# Varying a minibinder against a putative nickel-responsive regulator

The target is a putative nickel-responsive regulator from Pseudomonadota.

Target sequence: MATSKPSTALVSRISVSLAPKLLDELDQMVVSRGFASRSHALSEMVSTGLAEHQRQLGEEVMVGNITLHYDRTVPGLQRQLADLQFHYIDEVISSLHVQLSHQQVMEVILVQGQAQRLQHIADEMATRRGVIVGRLQLLAAIMPPTQLPVAAEQAAPRRAPDRAAAPTQLASRPKR

Starting binder sequence: DNYSPEAVAEFEAAKAEFEAELAAAESLDEVTEIYVRFIFRARRILGEGPGSKPRFYYEFDWNQ

The two are predicted to dock like this:
Amino acid sequence: MATSKPSTALVSRISVSLAPKLLDELDQMVVSRGFASRSHALSEMVSTGLAEHQRQLGEEVMVGNITLHYDRTVPGLQRQLADLQFHYIDEVISSLHVQLSHQQVMEVILVQGQAQRLQHIADEMATRRGVIVGRLQLLAAIMPPTQLPVAAEQAAPRRAPDRAAAPTQLASRPKR
Amino acid sequence: DNYSPEAVAEFEAAKAEFEAELAAAESLDEVTEIYVRFIFRARRILGEGPGSKPRFYYEFDWNQ
């Protein structure tokens, strides 16, 4: 549950947009179940949903991201992480490298697969020497997919874009 | 490529929004969320069907 901004508060703050009817239902539940606040009720609902999600992890195909923070100067680390991503090519969708100060990198690796496999992949990466933090986040509040006609869904599979869908090549590394 | 002009235009608009959101991001958690949202939007626009596994690689300098 590490959704945090720098703060002296004991909790992290988030903003959500809810349909008015859904918010009314939440407020009714807060009263009927005796929660101290909307935030208390939401925290319990998130905890419960995550527990149910974890119970399902071994069976269903999930989408998520593996977020790593690591020291780029550790010899061989970036190669090892890249080799792992290739080894798990069936699960790895994409990778974002964010260059940070002090020779660190945050790498966001978008993945899909059975959640137990995704957790195993994340653990394999996180235990490499030089990785400071590694965690798997399952996508819980992802925006709904765009509506598509059923006939369009039956169209022949589109070819994988090899250039247009890769907005960044290595040439987009103007720093480090 | 093999995409309609409308899909290409929609993808380019999504990419521009993504880049603007990255530039305005105030935390690394926001960067992660912005990236994830863009990739799934891009896959939707480009009509990624079953059996297609496009690979996206992007580098971003958080300090500048």

All structures here are computer models, and every effect on binding is predicted from them rather than measured.

## The binder's strand and second helix

The starting design serves as the first template. One variant changes glutamate 59 to leucine in the binder's strand, where the glutamate rests against target His97. The ranking hardly moves, so the template stays. In a shifted pose, leucine keeps that contact and also reaches target Gln99, suggesting that the negative charge is dispensable.

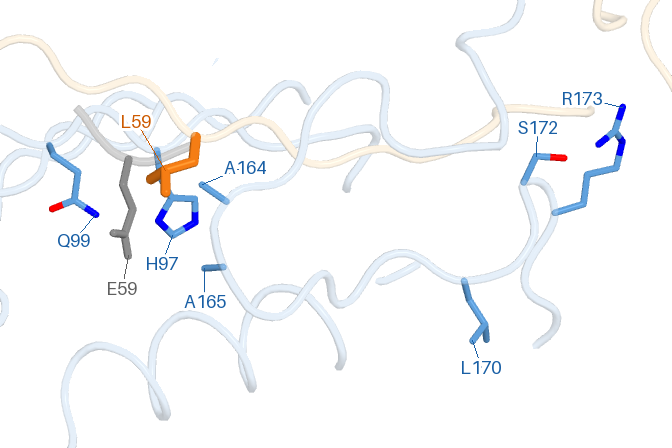
Glutamate 59 (gray, the old side chain) to leucine (orange, the new one), with target residues including His97 and Gln99 in blue. Only one of the repeated predictions is pictured each time, with dashes for its possible hydrogen bonds; the text follows the consensus of the predictions, so the two can differ.

The next variant pairs leucine 28 to arginine with arginine 43 to valine, both in the second helix. Leu28 nestles against target Leu100 and Met106, while Arg43 lies on target Ile93. The pair is predicted to weaken binding and is dropped. No reliable pose emerges. Placing a charge against a hydrophobic patch is a plausible cause, but shortening residue 43 could also contribute.

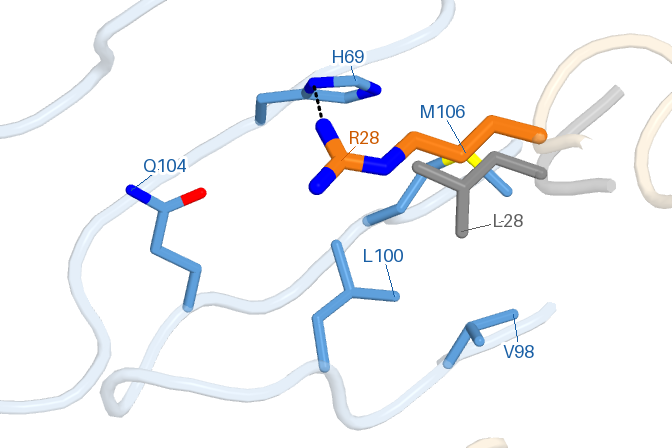
Leucine 28 to arginine, near target Val98, Leu100 and Met106.

In the same helix, aspartate 29 to glutamine comes with arginine 44 to glutamate. Asp29 only grazes target Arg135, and Arg44 leans on target Thr146. The variant ranks level with the template and is not kept. The pose shifts, Gln29 brushes target Gln137, and Glu44 finds no lasting partner, so the original contacts probably contribute little.

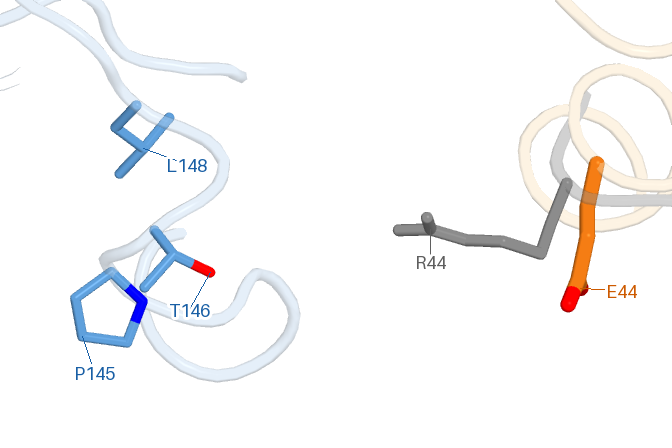
Arginine 44 to glutamate, with target Pro145, Thr146 and Leu148.

## The loops and the paired strands

Asparagine 2 to aspartate and glycine 47 to leucine alter two binder loop residues that have no stable contact with the target. Together they are predicted to be tolerated, without displacing the template. Asp2 stays free, while Leu47 meets target Pro149 in an adjusted pose. An added contact need not bring a predicted gain.

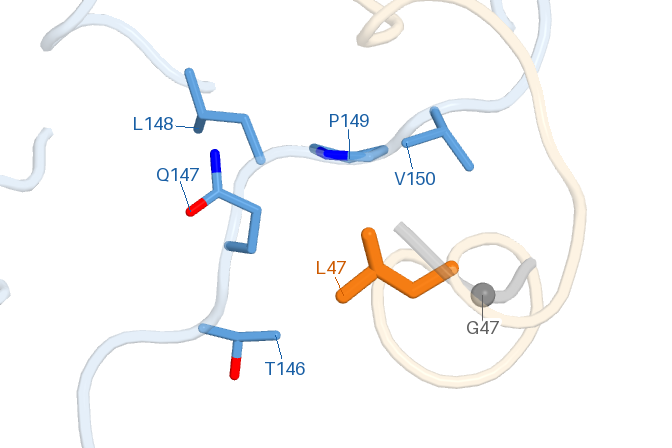
Glycine 47 to leucine near target Pro149, with the template overlaid on the variant's pose.

Tyrosine 57 to leucine replaces a strand residue that only skims target Ser95. Predicted binding is essentially unchanged, and the template keeps its tyrosine. Leucine settles more fully against Ser95 as the binder shifts, so an aromatic ring seems optional here.

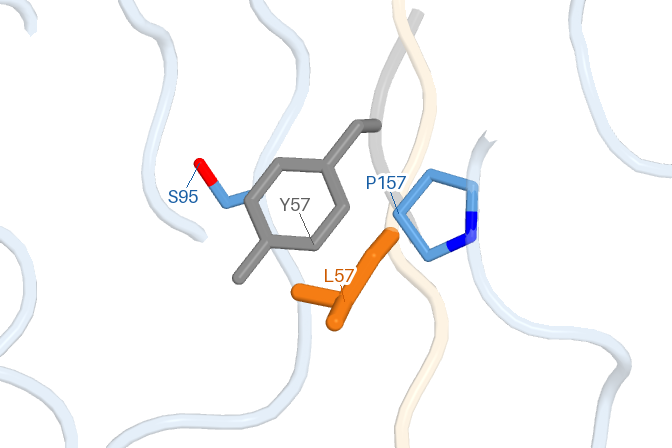
Tyrosine 57 to leucine, with target Ser95 and Pro157.

Near the binder's amino terminus, asparagine 2 to serine changes a residue with no regular target partner. This variant ranks about the same and is set aside. Serine has no partner either. The pose moves and binder Glu59 loses touch with target His97, apparently at little cost.

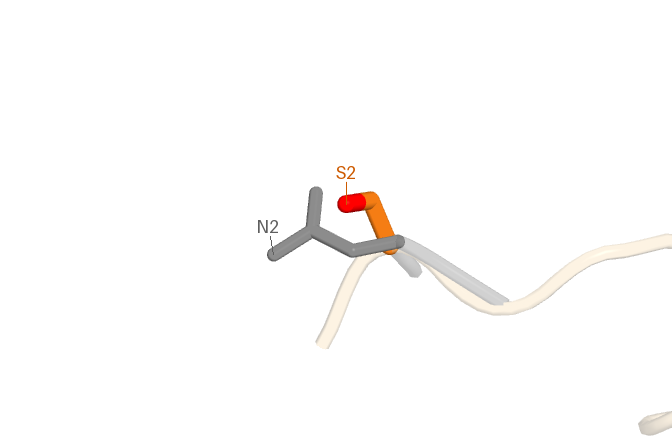
Asparagine 2 to serine, with the template overlaid on the variant's pose and no target residue close enough to show.

Phenylalanine 60 to glutamine is combined with asparagine 63 to threonine. Phe60 forms backbone hydrogen bonds with target His97 and Gln99 and lays its ring on target Val98, while Asn63, in the following loop, touches target Leu100 and Ser101. By the score the variant is inferior, and it is discarded. The binder cannot be placed with confidence. Glutamine can make the same backbone bonds, so lost hydrophobic support for the strand pairing is a possible reason, although the two mutations cannot be separated.

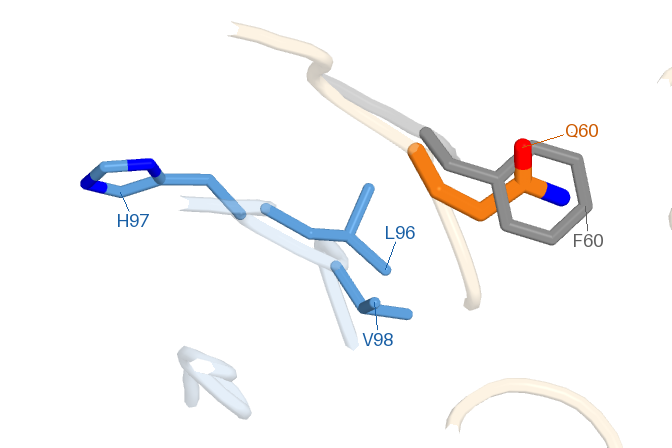
Phenylalanine 60 to glutamine beside target Leu96, His97 and Val98, with the variant overlaid on the template's pose.

Glutamate 26 to arginine and glutamate 48 to aspartate affect loop positions that do not consistently reach the target. The ranking holds steady, and neither is carried forward. The pose shifts, but both new residues remain unengaged, which may explain why even a charge reversal is tolerated.

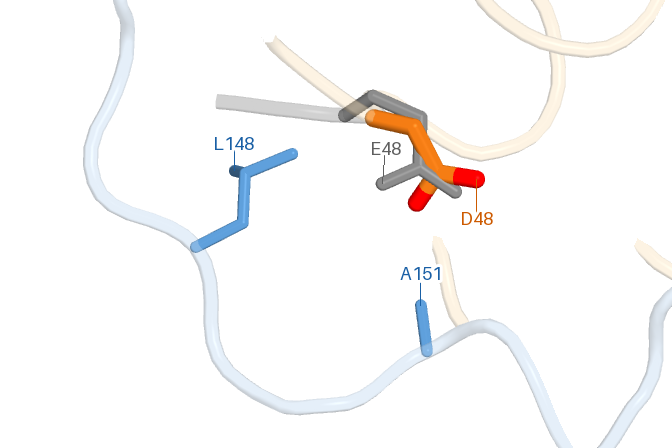
Glutamate 48 to aspartate near target Leu148 and Ala151, with the template overlaid on the variant's pose.

Another variant joins glycine 47 to glutamine with glutamate 59 to histidine. Of the old residues, only Glu59 has a steady partner, target His97. No clear change in binding is predicted, and the template stands. His59 preserves that contact and Gln47 makes none. As the pose adjusts, binder Phe56 picks up target Ala156 and binder Asn63 leaves target Ser101.

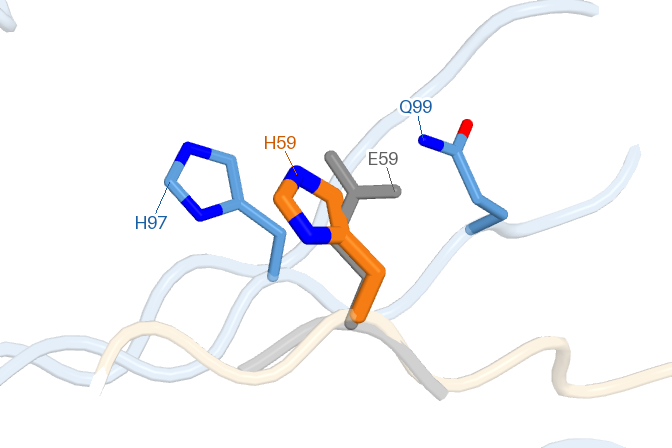
Glutamate 59 to histidine beside target His97 and Gln99, with the template overlaid on the variant's pose.

## The second helix against the target's sheet

Asparagine 2 to glutamine, at a position free of the target, accompanies arginine 44 to threonine, which replaces the side chain on target Thr146. The pair is predicted to be neutral and is not adopted. Neither new residue holds a contact in the shifted pose, again suggesting that the link to Thr146 is expendable.

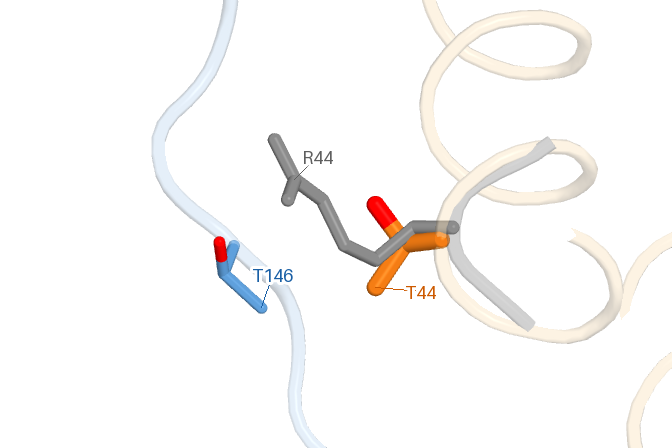
Arginine 44 to threonine near target Thr146, with the template overlaid on the variant's pose.

Isoleucine 39 to valine trims a helix residue that sits on target Leu110. The variant ranks alongside the template, which is retained. After a shift, valine touches both Leu110 and Ser94 of the target, while binder Asn63 parts from target Ser101. Either branched hydrophobic side chain appears adequate.

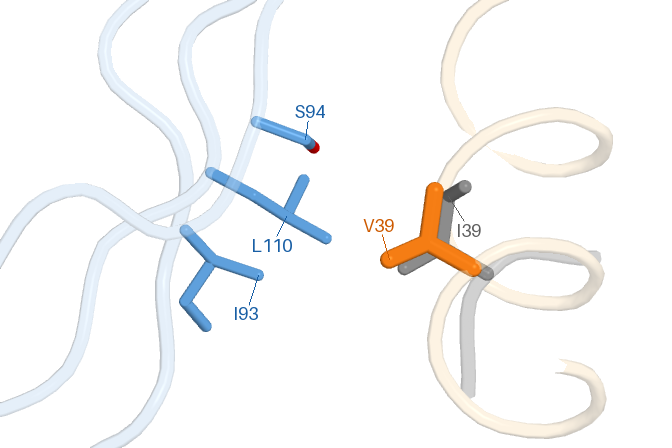
Isoleucine 39 to valine, with target Ile93, Ser94 and Leu110.

One helical turn away, the mutation is tyrosine 35 to histidine. Tyr35 hydrogen-bonds to target Ser94 and the backbone of Ser95, and presses against target Ser95, Leu96 and Val108. This change is predicted to strengthen binding, and the variant becomes the template. His35 keeps the hydrogen bond to Ser94 and lies against Ser94, Leu96 and Val108. The bond to Ser95 disappears, as does the contact of binder Val36 with target Leu110. The pose shifts, and the smaller polar ring may let the helix sit more comfortably on the sheet while still satisfying Ser94.

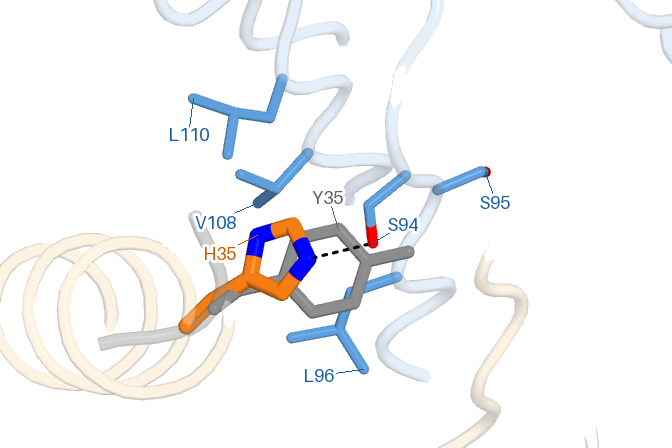
Tyrosine 35 to histidine, among target Ser94, Ser95, Leu96, Val108 and Leu110.

## The strand and the amino-terminal region

On the His35 template, glutamate 59 to phenylalanine replaces the side chain lying on target His97. The rank is much the same, so the template is unchanged. Phe59 stays on His97. In the shifted pose, binder His35 and Tyr57 gain contact with target Ser95, Tyr57 leaves His97, and binder Asn63 hydrogen-bonds to the backbone of target Leu100. These rearrangements seem to offer no net benefit.

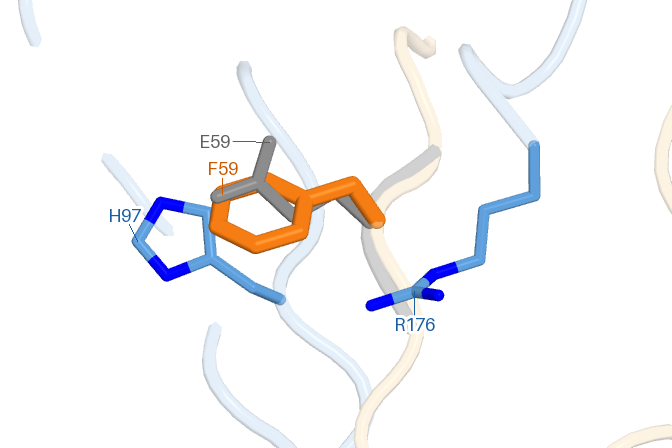
Glutamate 59 to phenylalanine near target His97 and Arg176, with the template overlaid on the variant's pose.

Aspartate 1 to methionine changes the binder's first residue, which has no persistent target contact. It is predicted to be tolerated but is not kept. Methionine is likewise unengaged, and a new contact between binder Phe60 and target Pro174 in the shifted pose makes no evident difference.

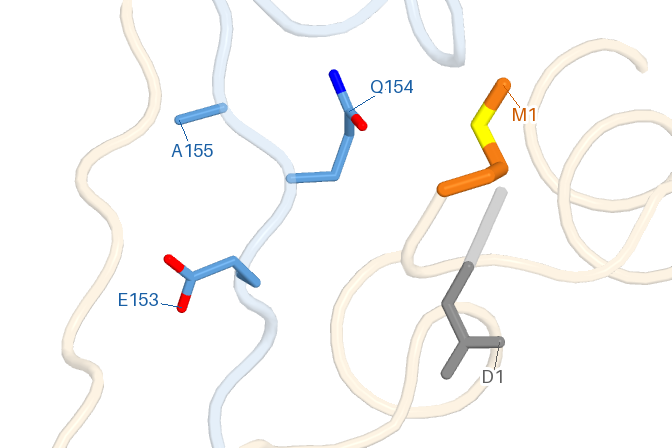
Aspartate 1 to methionine, with target Glu153, Gln154 and Ala155.

Phenylalanine 11 to tyrosine, in the first helix, is next combined with glutamate 59 to phenylalanine. Phe11 has no steady partner on the target, whereas Glu59 touches target His97. This variant is superior by the score, and both mutations enter the template. With the pose adjusted, Phe59 spans target His97 and Gln99, and binder Tyr57 meets target Ser95. A broad ring may cover this stretch of strand well, yet Phe59 alone was neutral. Tyr11 therefore seems to matter, by itself or in combination, although it makes no target contact that would explain why.

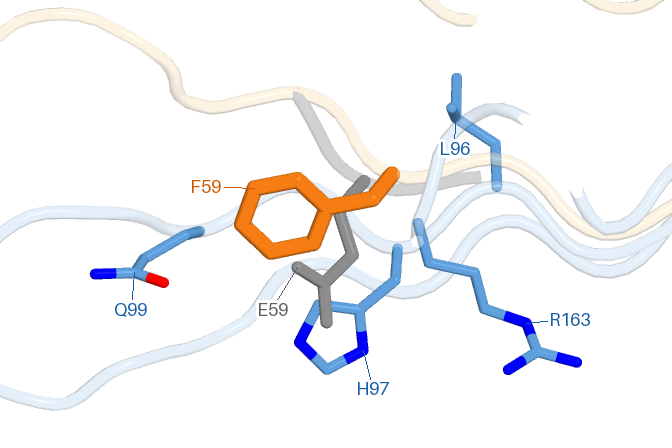
Glutamate 59 to phenylalanine, with target Leu96, His97, Gln99 and Arg163.

## Both helices around target Leu96

Glutamate 19 to tyrosine in the first helix is paired with proline 54 to arginine in the strand. Glu19 sits near the similarly charged target Asp162, and Pro54 just brushes target Ile93. The combination is predicted to be advantageous and becomes the template. Tyr19 has no stable contact, and Arg54 still only brushes Ile93. The pose shifts, however, bringing binder Phe18 and Leu22 onto target Leu96. Binder Pro50 gains a backbone hydrogen bond to target Gln112, while binder Lys53 loses one to the backbone of target Asp90. Relief of charge repulsion or a less constrained strand could be responsible, but neither mutation is tested alone.

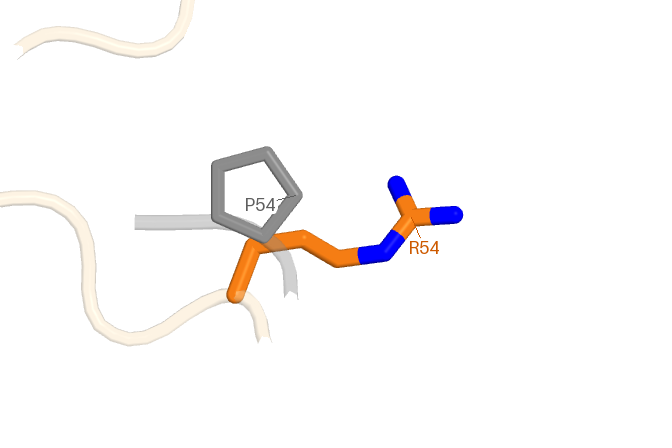
Proline 54 to arginine, with the template overlaid on the variant's pose and no target residue near enough to draw.

Alanine 23 to arginine lengthens a first-helix residue in glancing contact with target Arg173. Predicted binding stays about level, and alanine is retained. Arg23 finds no steady partner, so the position probably has room to spare. Elsewhere, a shift brings binder Phe40 against target Met143.

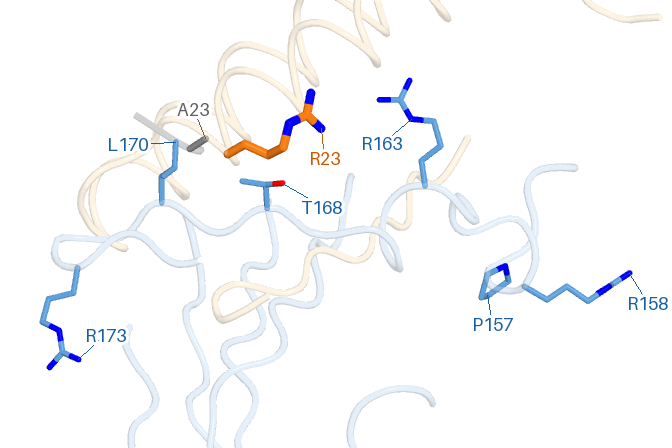
Alanine 23 to arginine, with target residues including Arg163, Leu170 and Arg173.

Next door, leucine 22 to phenylalanine enlarges a side chain resting on target Leu96. The variant ranks far worse and is rejected. Phe22 still reaches Leu96, but the pose moves and binder Phe18, Val31 and His35 lose their respective contacts with target Leu96, Met106 and Ser95. The ring is probably too bulky, disturbing how both helices meet the sheet.

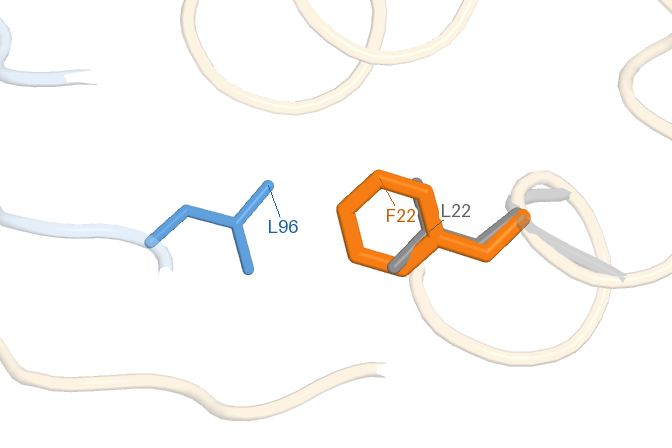
Leucine 22 to phenylalanine beside target Leu96, with the template overlaid on the variant's pose.

Histidine 35 to leucine replaces the second-helix residue that hydrogen-bonds to target Ser94 and touches target Ser95, Leu96 and Val108. It is predicted to be severely damaging, so histidine stays. The binder adopts a different pose, with Leu35 against target Leu42 and Val46. Tyrosine and histidine both offer a flat ring and a hydrogen bond to Ser94, and leucine's lack of these features may be why the original arrangement is lost.

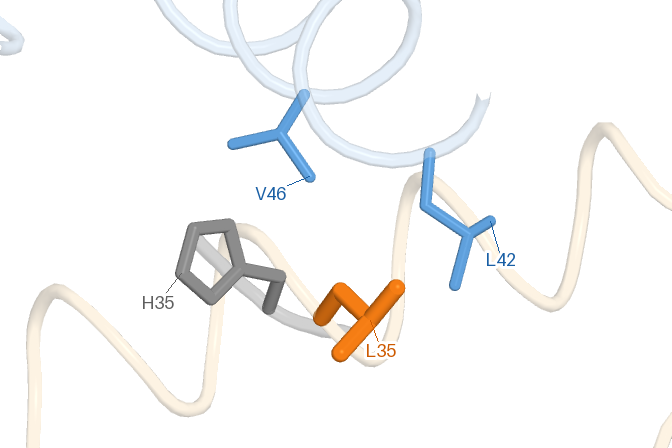
Histidine 35 to leucine with target Leu42 and Val46, the template overlaid on the variant's pose.

## The interface as a whole

The best design ranks far above the start. It carries phenylalanine 11 to tyrosine, glutamate 19 to tyrosine, tyrosine 35 to histidine, proline 54 to arginine and glutamate 59 to phenylalanine.

Its sequence is: DNYSPEAVAEYEAAKAEFYAELAAAESLDEVTEIHVRFIFRARRILGEGPGSKRRFYYFFDWNQ

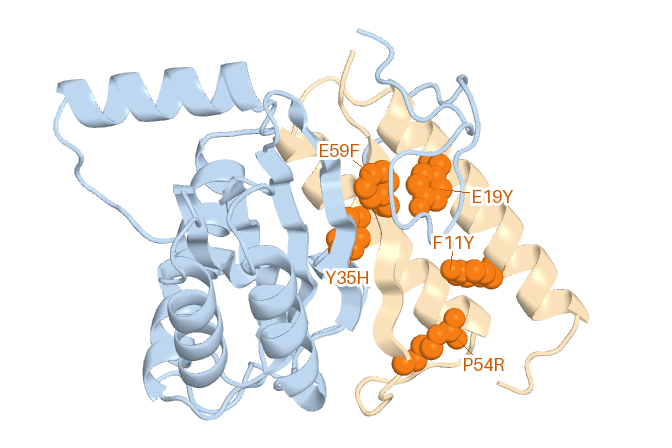
The final complex, with the target pale blue, the binder pale orange and side chains that differ from the start as orange spheres.

The predictions favor a binder that extends the target's sheet and covers its face. The backbones of binder Phe56, Tyr58, Phe60 and Trp62 pair with the target strand from Ile93 to Gln99, flanked by a salt bridge from binder Lys53 to target Asp90. Binder position 59 accepts varied side chains, with phenylalanine favored only alongside Tyr11.

On the face of the sheet, the models prefer a compact, hydrogen-bonding ring at binder position 35, directed at target Ser94. Around it they favor hydrophobic side chains of fitting size: binder Phe18 and Leu22 on target Leu96, binder Leu28 on target Leu100 and Met106, and isoleucine or valine at position 39 on target Leu110. Tyr19 and Arg54 are favored as a pair, while the mutations tried at binder positions 1, 2, 23, 26, 29, 44, 47, 48 and 57 make little difference.

The clearest things to avoid, by these predictions, are a bulky ring at binder position 22 and a purely aliphatic side chain at 35. A charge at 28 and a polar replacement for Phe60 also look unfavorable, though each is seen only with a second mutation that may share the blame.